User: The target is large ribosomal subunit protein uL30 from a Nitrososphaeria archaeon: MSEEPRCLLVVRLRGPSGTSEEIEYSLRLIRLKRSNWATLVRNEPSQLGLLRKVAPYVTWGEPDPKVLAAVLEKRAETWNGVPKEKAYEELGCRDALELATKVCSGEIDLKALWFRFKPYFRLHPPKGGLKRSIKRFYGDKGEAGYRGPAINDLVIRMV

The starting binder is this nanobody: QVQLQESGGGLVQAGGSLRLSCAASGTINSINTMGWYRQAPGKERELVASITSVGYANYADSVKGRFTISRDNAKNTVYLQMNSLKPEDTAVYYCAVRVVINPATYEKKRYWGQGTQVTVSS

The predicted pose of the binder on its target:
Amino acid sequence: MSEEPRCLLVVRLRGPSGTSEEIEYSLRLIRLKRSNWATLVRNEPSQLGLLRKVAPYVTWGEPDPKVLAAVLEKRAETWNGVPKEKAYEELGCRDALELATKVCSGEIDLKALWFRFKPYFRLHPPKGGLKRSIKRFYGDKGEAGYRGPAINDLVIRMV
Amino acid sequence: QVQLQESGGGLVQAGGSLRLSCAASGTINSINTMGWYRQAPGKERELVASITSVGYANYADSVKGRFTISRDNAKNTVYLQMNSLKPEDTAVYYCAVRVVINPATYEKKRYWGQGTQVTVSS
Repeated sequence: MSEEPRCLLVVRLRGPSGTSEEIEYSLRLIRLKRSNWATLVRNEPSQLGLLRKVAPYVTWGEPDPKVLAAVLEKRAETWNGVPKEKAYEELGCRDALELATKVCSGEIDLKALWFRFKPYFRLHPPKGGLKRSIKRFYGDKGEAGYRGPAINDLVIRMV
Repeated sequence: QVQLQESGGGLVQAGGSLRLSCAASGTINSINTMGWYRQAPGKERELVASITSVGYANYADSVKGRFTISRDNAKNTVYLQMNSLKPEDTAVYYCAVRVVINPATYEKKRYWGQGTQVTVSS
């Protein structure tokens, strides 16, 4: 039916200092309270509207299941200290890769995912740093906004 | 501007195989999705298969298990391997790509190829 990706991997680049209340409110709605935090958003109009509003502060693209699996293993946090293996089982998955694959395909809804995992990933600053300005857009000598599959190259350096 | 060039169509006997190719050229910064649609005479154009930039494929039920979509991001090319072809697969096959044309607004535009005929004889 849909040819579009089911979800998008989003990373916050710019921190709260000097950021307007309106922008901070929008970033909090998608659960990105600090720089280097990441999340998944549905590829749906309301979520895309939020991304457009905060585009100078974030970067996003299509998640690769292998990269998302690494994020799940190394950075994801469950509710109430539940072991990740149990969270995978409760979602009908054997491991992080199967879960990541099903999330990326849309077989597992983000609402179901967030019932087991906190809806943000606290990532490490990217190893090797950022190569371009965080105040310009990707493809225009910067890091912000949509970067397509290159989001995965960035995120793997932050795991 | 994006131009799409399809190739690989033709006439084949039932049970045979064809491989379609579609190369995208022009001003291409970020292709979000690539796919194949088909339109048989008297019918509406329908999605056959699509694939995201990270390799997620979706298939119409009528082609699952017989068709395989793949893409080469370095060449901006999408392929459709069509096996076990049936007369019902006869149609004009159209390549389509969806490009993010503004990374700040996430604005997207779809481009279509000219189509390539696939005819499967009994």

How does it sit on the target?

Advisor: Every structure and outcome here is computed, and none is measured. Numbering is sequential along each chain, and residues are the binder's unless marked as the target's.

In CDR3, R98, K108 and R110 form salt bridges with the target's N-terminal glutamates, E3 and E4, while V100, P103 and Y106 gather around target Y146. N32 in CDR1 and S53 in CDR2 hydrogen-bond to target E62.

User: The first step is K108Y, replacing the lysine paired with target E4. What happens?

Advisor: Predicted affinity falls sharply. No reliable bound arrangement emerges, so the lost charge pair is only a plausible cause.

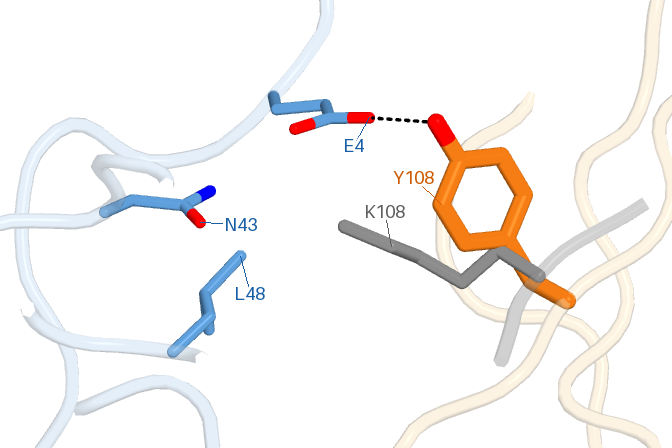
K108Y is shown near target E4, N43 and L48, with the old side chain gray, the new one orange and target residues blue. Here and below, any dashes link polar atoms that lie close in one sampled model; the discussion ignores those that don't recur across predictions.

User: What about R98S with Y106H? R98 pairs with target E3 and E4, and Y106 rests against target L8, L48, W60 and Y146.

Advisor: The pair is predicted to be very harmful, again leaving the binder's placement uncertain. Losing the charge or shrinking the ring could each be responsible.

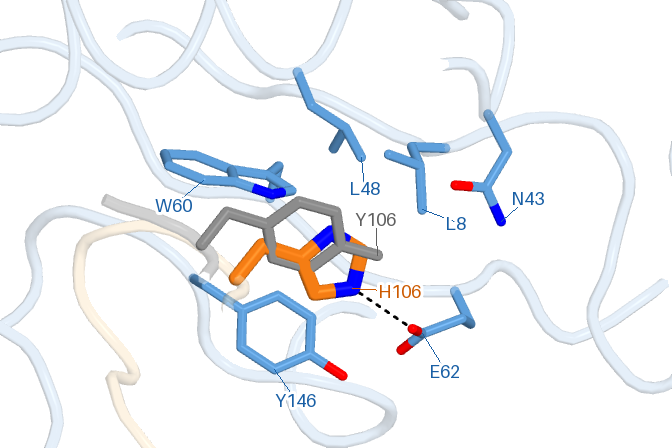
Y106H is shown among target L8, L48, W60 and Y146.

User: In CDR2, Y56 touches target T101, C104 and S105 and hydrogen-bonds to that threonine's backbone. How does Y56V fare?

Advisor: It is predicted to strengthen binding greatly and becomes the current lead. Valine gives up the hydrogen bond and settles against target P65 and C104. A compact nonpolar group probably fits here better than a long ring.

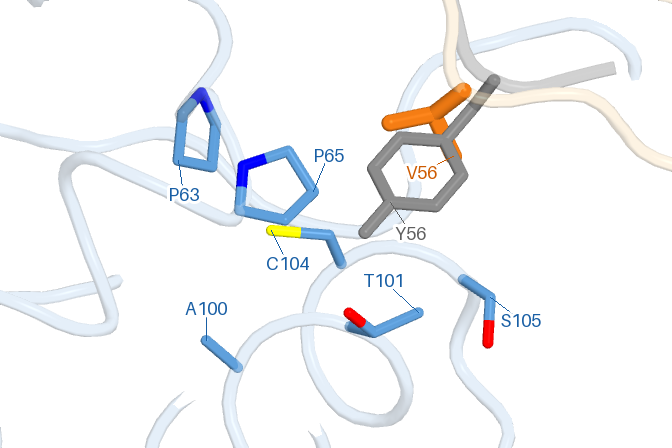
Y56V is shown beside target P65, T101, C104 and S105.

User: Next is S30V with A104L. In the current lead, S30 in CDR1 has no steady partner, and A104 in CDR3 touches target F137.

Advisor: Predicted affinity falls. V30 only grazes target Y146 and P149, L104 still meets target F137, and N32 and P103 lose hydrogen bonds to target Y146. Added bulk at either site may shift the loops.

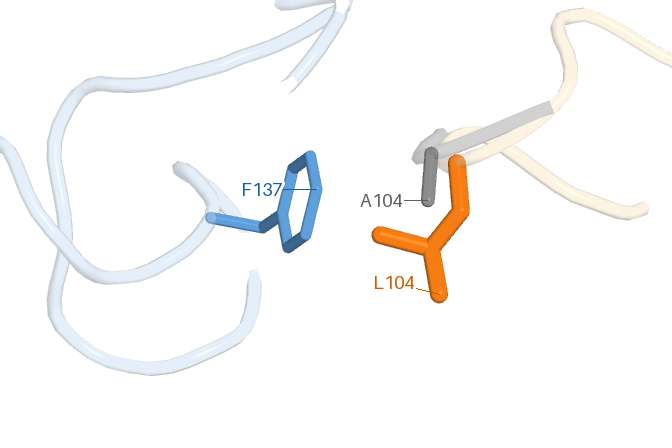
A104L is shown next to target F137.

User: And Y59L, where the CDR2 tyrosine just brushes target M1?

Advisor: It is predicted to be harmless but brings no gain, so it is not kept. Leucine brushes the same methionine, which suggests a peripheral position.

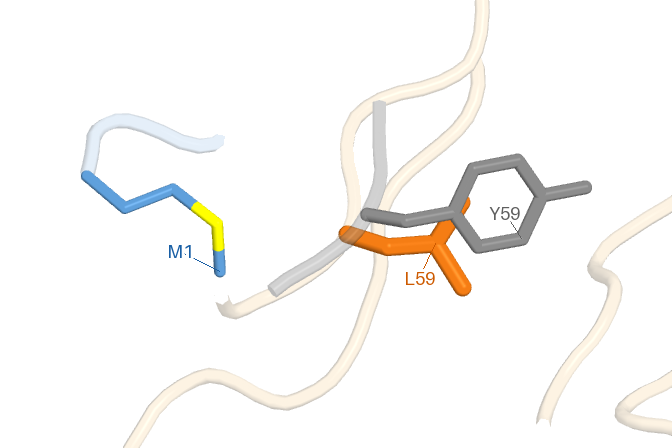
Y59L is shown next to target M1.

User: What of N32W with S53I? Both old residues hydrogen-bond to target E62. N32 also contacts target P5 and Y146, and S53 touches target P149.

Advisor: Together they are predicted to weaken binding. W32 lies against target Y146, G148 and P149, and I53 against that same proline. Neither bonds to target E62, and the new packing may not repay that loss.

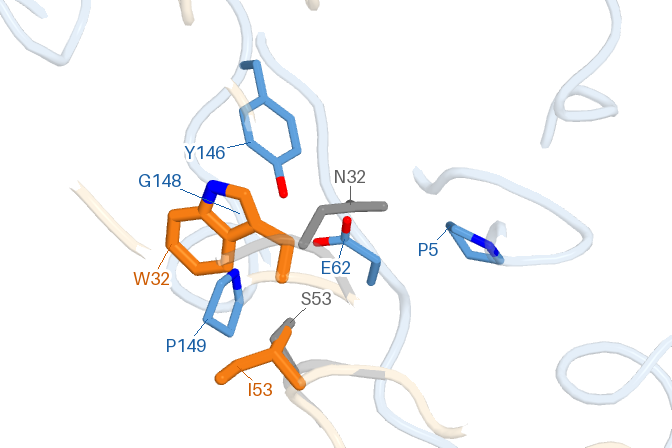
N32W and S53I are shown with target E62, Y146 and P149.

User: Now N58D with P103R. N58 in CDR2 touches target M1, while P103 rests on target Y146 and shares a backbone hydrogen bond with it.

Advisor: This step is predicted to stabilize the complex, and both swaps join the current lead. D58 adds a salt bridge to target R6 and a hydrogen bond to the backbone of target S2. R103 keeps proline's contacts, bonds again to the backbone of target Y146 and reaches target Y138. Charge matching and longer reach could both contribute.

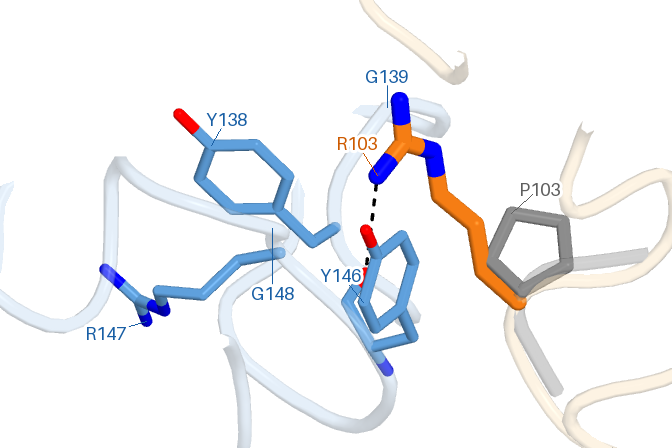
P103R is shown near target Y138 and Y146.

User: What does S53H do alone, given serine's hydrogen bond to target E62?

Advisor: Predicted affinity falls steeply. Histidine still touches target P149, but the bond disappears and neighboring V54 also loses target E62. The ring is probably too large to take the hydroxyl's place.

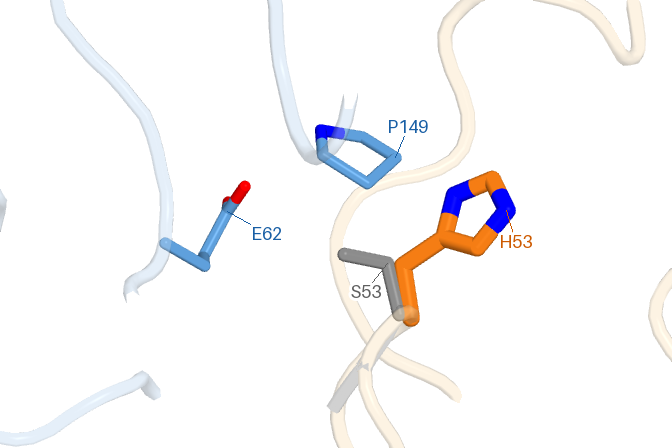
S53H is shown with target E62 and P149.

User: V100 in CDR3 leans on target Y146. How about V100N?

Advisor: It is predicted to destabilize the complex severely. Asparagine still meets the tyrosine, but S53 and V54 lose their hold on target E62. A polar amide may suit the aromatic surface poorly and shift the binder's seating.

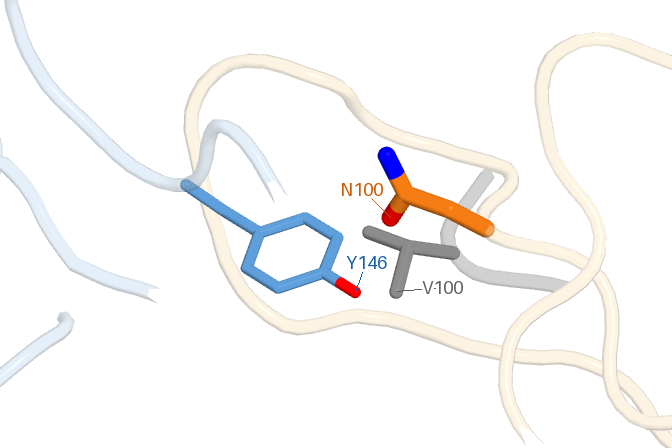
V100N is shown beside target Y146.

User: Then S53G with V56Y? S53 bonds to target E62, and V56 now touches target P65, C104 and S105.

Advisor: The combination is predicted to be very harmful. Glycine has no hydroxyl for the bond, and of valine's partners tyrosine keeps only target S105. Both losses agree with earlier steps, though their shares are unknown.

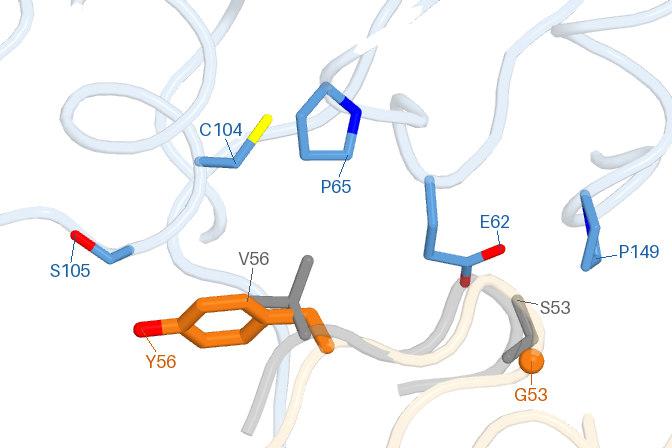
V56Y and S53G are shown with target E62, P65, S105 and P149.

User: What about V54I with A104S? V54 in CDR2 sits against target E62, D64 and P149, and A104 against target F137.

Advisor: Predicted affinity falls a long way. I54 loses target E62 and nearby V56 loses target C104, while S104 keeps its partner. Crowding in CDR2 or a hydroxyl against a nonpolar ring might explain it.

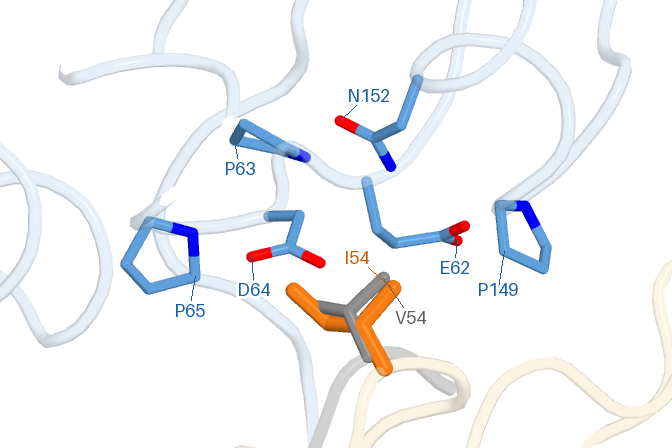
V54I is shown among target E62, D64 and P149.

User: And S53N with A104L, changing the residues that meet target E62 and F137 respectively?

Advisor: They are predicted to weaken binding greatly, although N53 preserves the hydrogen bond and L104 still touches target F137. R103 loses target Y138 and a backbone bond to target Y146, and Y106 loses target W60. Either larger side chain could be displacing CDR3.

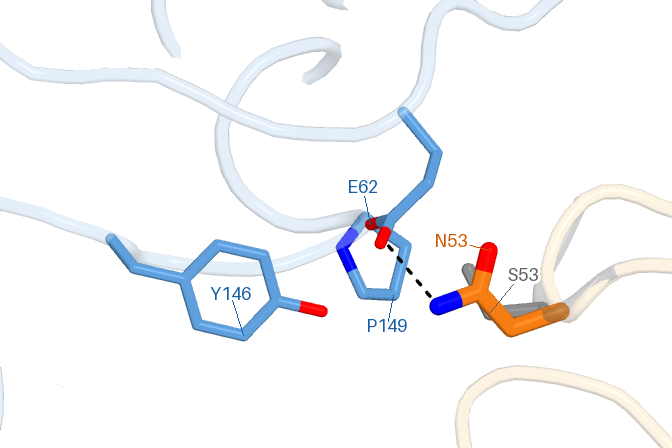
S53N is shown with target E62, Y146 and P149.

User: Next comes R103P with K108Y. R103 contacts target Y138 and Y146, and K108 pairs with target E4.

Advisor: This is predicted to destabilize the complex heavily. Proline no longer reaches target Y138, and Y108 hardly meets target E4. Since K108Y alone is very damaging in the first step, the missing salt bridge is a likely contributor.

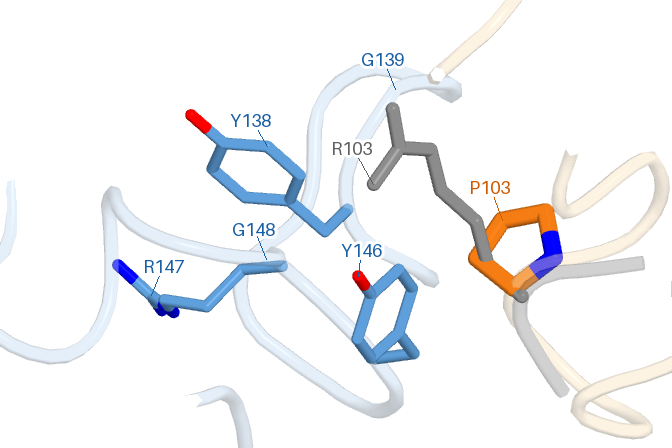
R103P is shown near target Y138, G139 and Y146.

User: How does N32V with V54T fare? N32 touches target P5 and bonds to target E62, and V54 touches target E62, D64 and P149.

Advisor: Predicted affinity rises, and this becomes the current lead. V32 rests on target P5 and E62 without the hydrogen bond. T54 keeps valine's partners and bonds to the backbone of target P63. Adding a hydroxyl without extra bulk may help, but neither swap is tested alone.

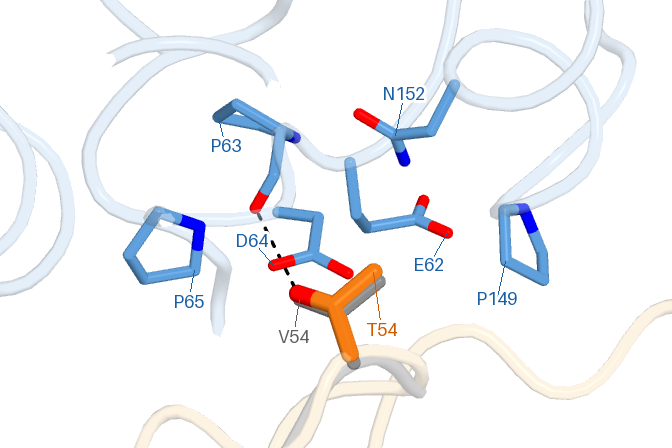
V54T is shown among target E62, P63, D64 and P149.

User: What of T33Y with R110D? T33 in CDR1 lies against target E3 and E4, bonding to the former's backbone, and R110 forms a salt bridge with target E3.

Advisor: The pair is predicted to be very harmful. Y33 keeps the packing without the bond, and D110 finds no stable partner. The target's glutamates probably repel the aspartate, though the tyrosine may also cost something.

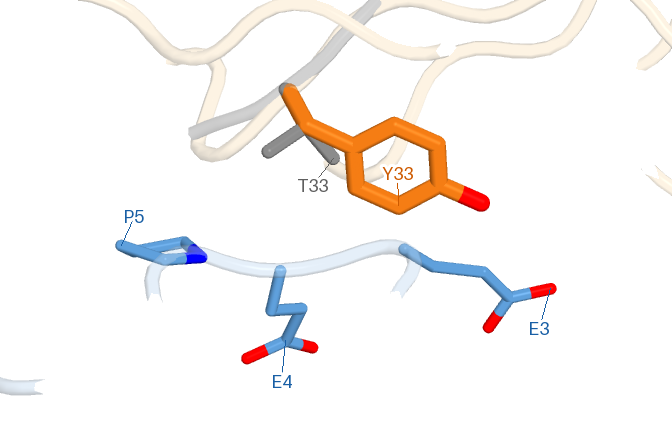
T33Y is shown beside target E3, E4 and P5.

User: And V32N with R103P? V32 touches target P5 and E62, and R103 touches target Y138 and Y146.

Advisor: Predicted affinity falls. N32 hydrogen-bonds to target E62 and Y146, while proline gives up target Y138 and arginine's extra backbone bond. The regained bonds apparently do not offset what is lost.

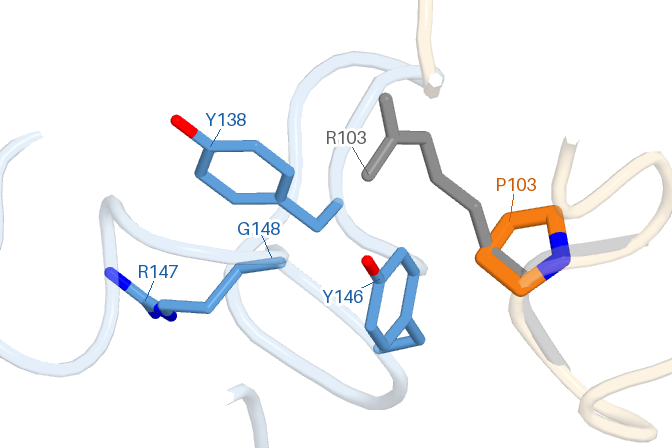
R103P is shown with target Y138, Y146 and R147.

User: What about R98Y with A104L? R98 pairs with target E3 and E4, and A104 touches target F137.

Advisor: They are predicted to weaken binding sharply. Y98 touches target E4 but forms no salt bridges. L104 stays on target F137, while R103 loses target Y138 and a backbone bond. Lost charge and loop crowding are both plausible causes.

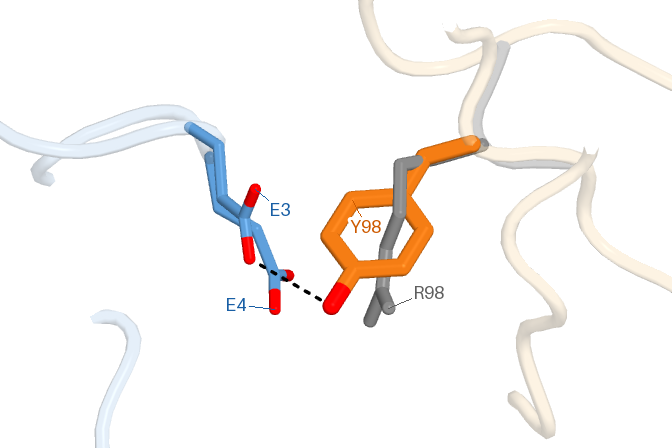
R98Y is shown beside target E3 and E4.

User: Which design comes out best overall?

Advisor: The one carrying N32V, V54T, Y56V, N58D and P103R. It is predicted to bind far more strongly than the start, with a confidently modelled interface: QVQLQESGGGLVQAGGSLRLSCAASGTINSIVTMGWYRQAPGKERELVASITSTGVADYADSVKGRFTISRDNAKNTVYLQMNSLKPEDTAVYYCAVRVVINRATYEKKRYWGQGTQVTVSS

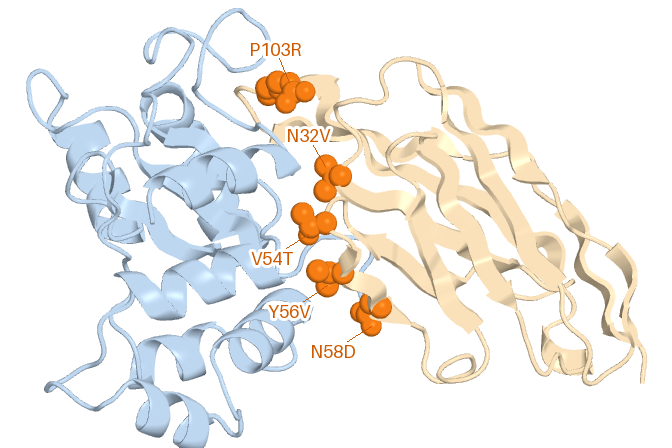
The whole final complex is shown with the target pale blue, the binder pale orange and side chains that differ from the start as orange spheres.

User: So what does this target want from a binder?

Advisor: The predictions favor positive side chains at 98, 108 and 110, facing target E3 and E4. Around target Y146, they favor nonpolar V100 alongside aromatic Y106. In CDR2, they favor a small hydrogen-bond donor at 53 for target E62, and compact valine at 56 against target P65 and C104, the clearest single gain. D58 with R103, and V32 with T54, are predicted to be helpful as pairs, while 59 tolerates leucine.

They argue against removing or reversing the CDR3 charges, putting a polar amide at 100, restoring tyrosine at 56 or replacing serine at 53. Alanine looks safest at 104, although its alternatives appear only alongside other swaps.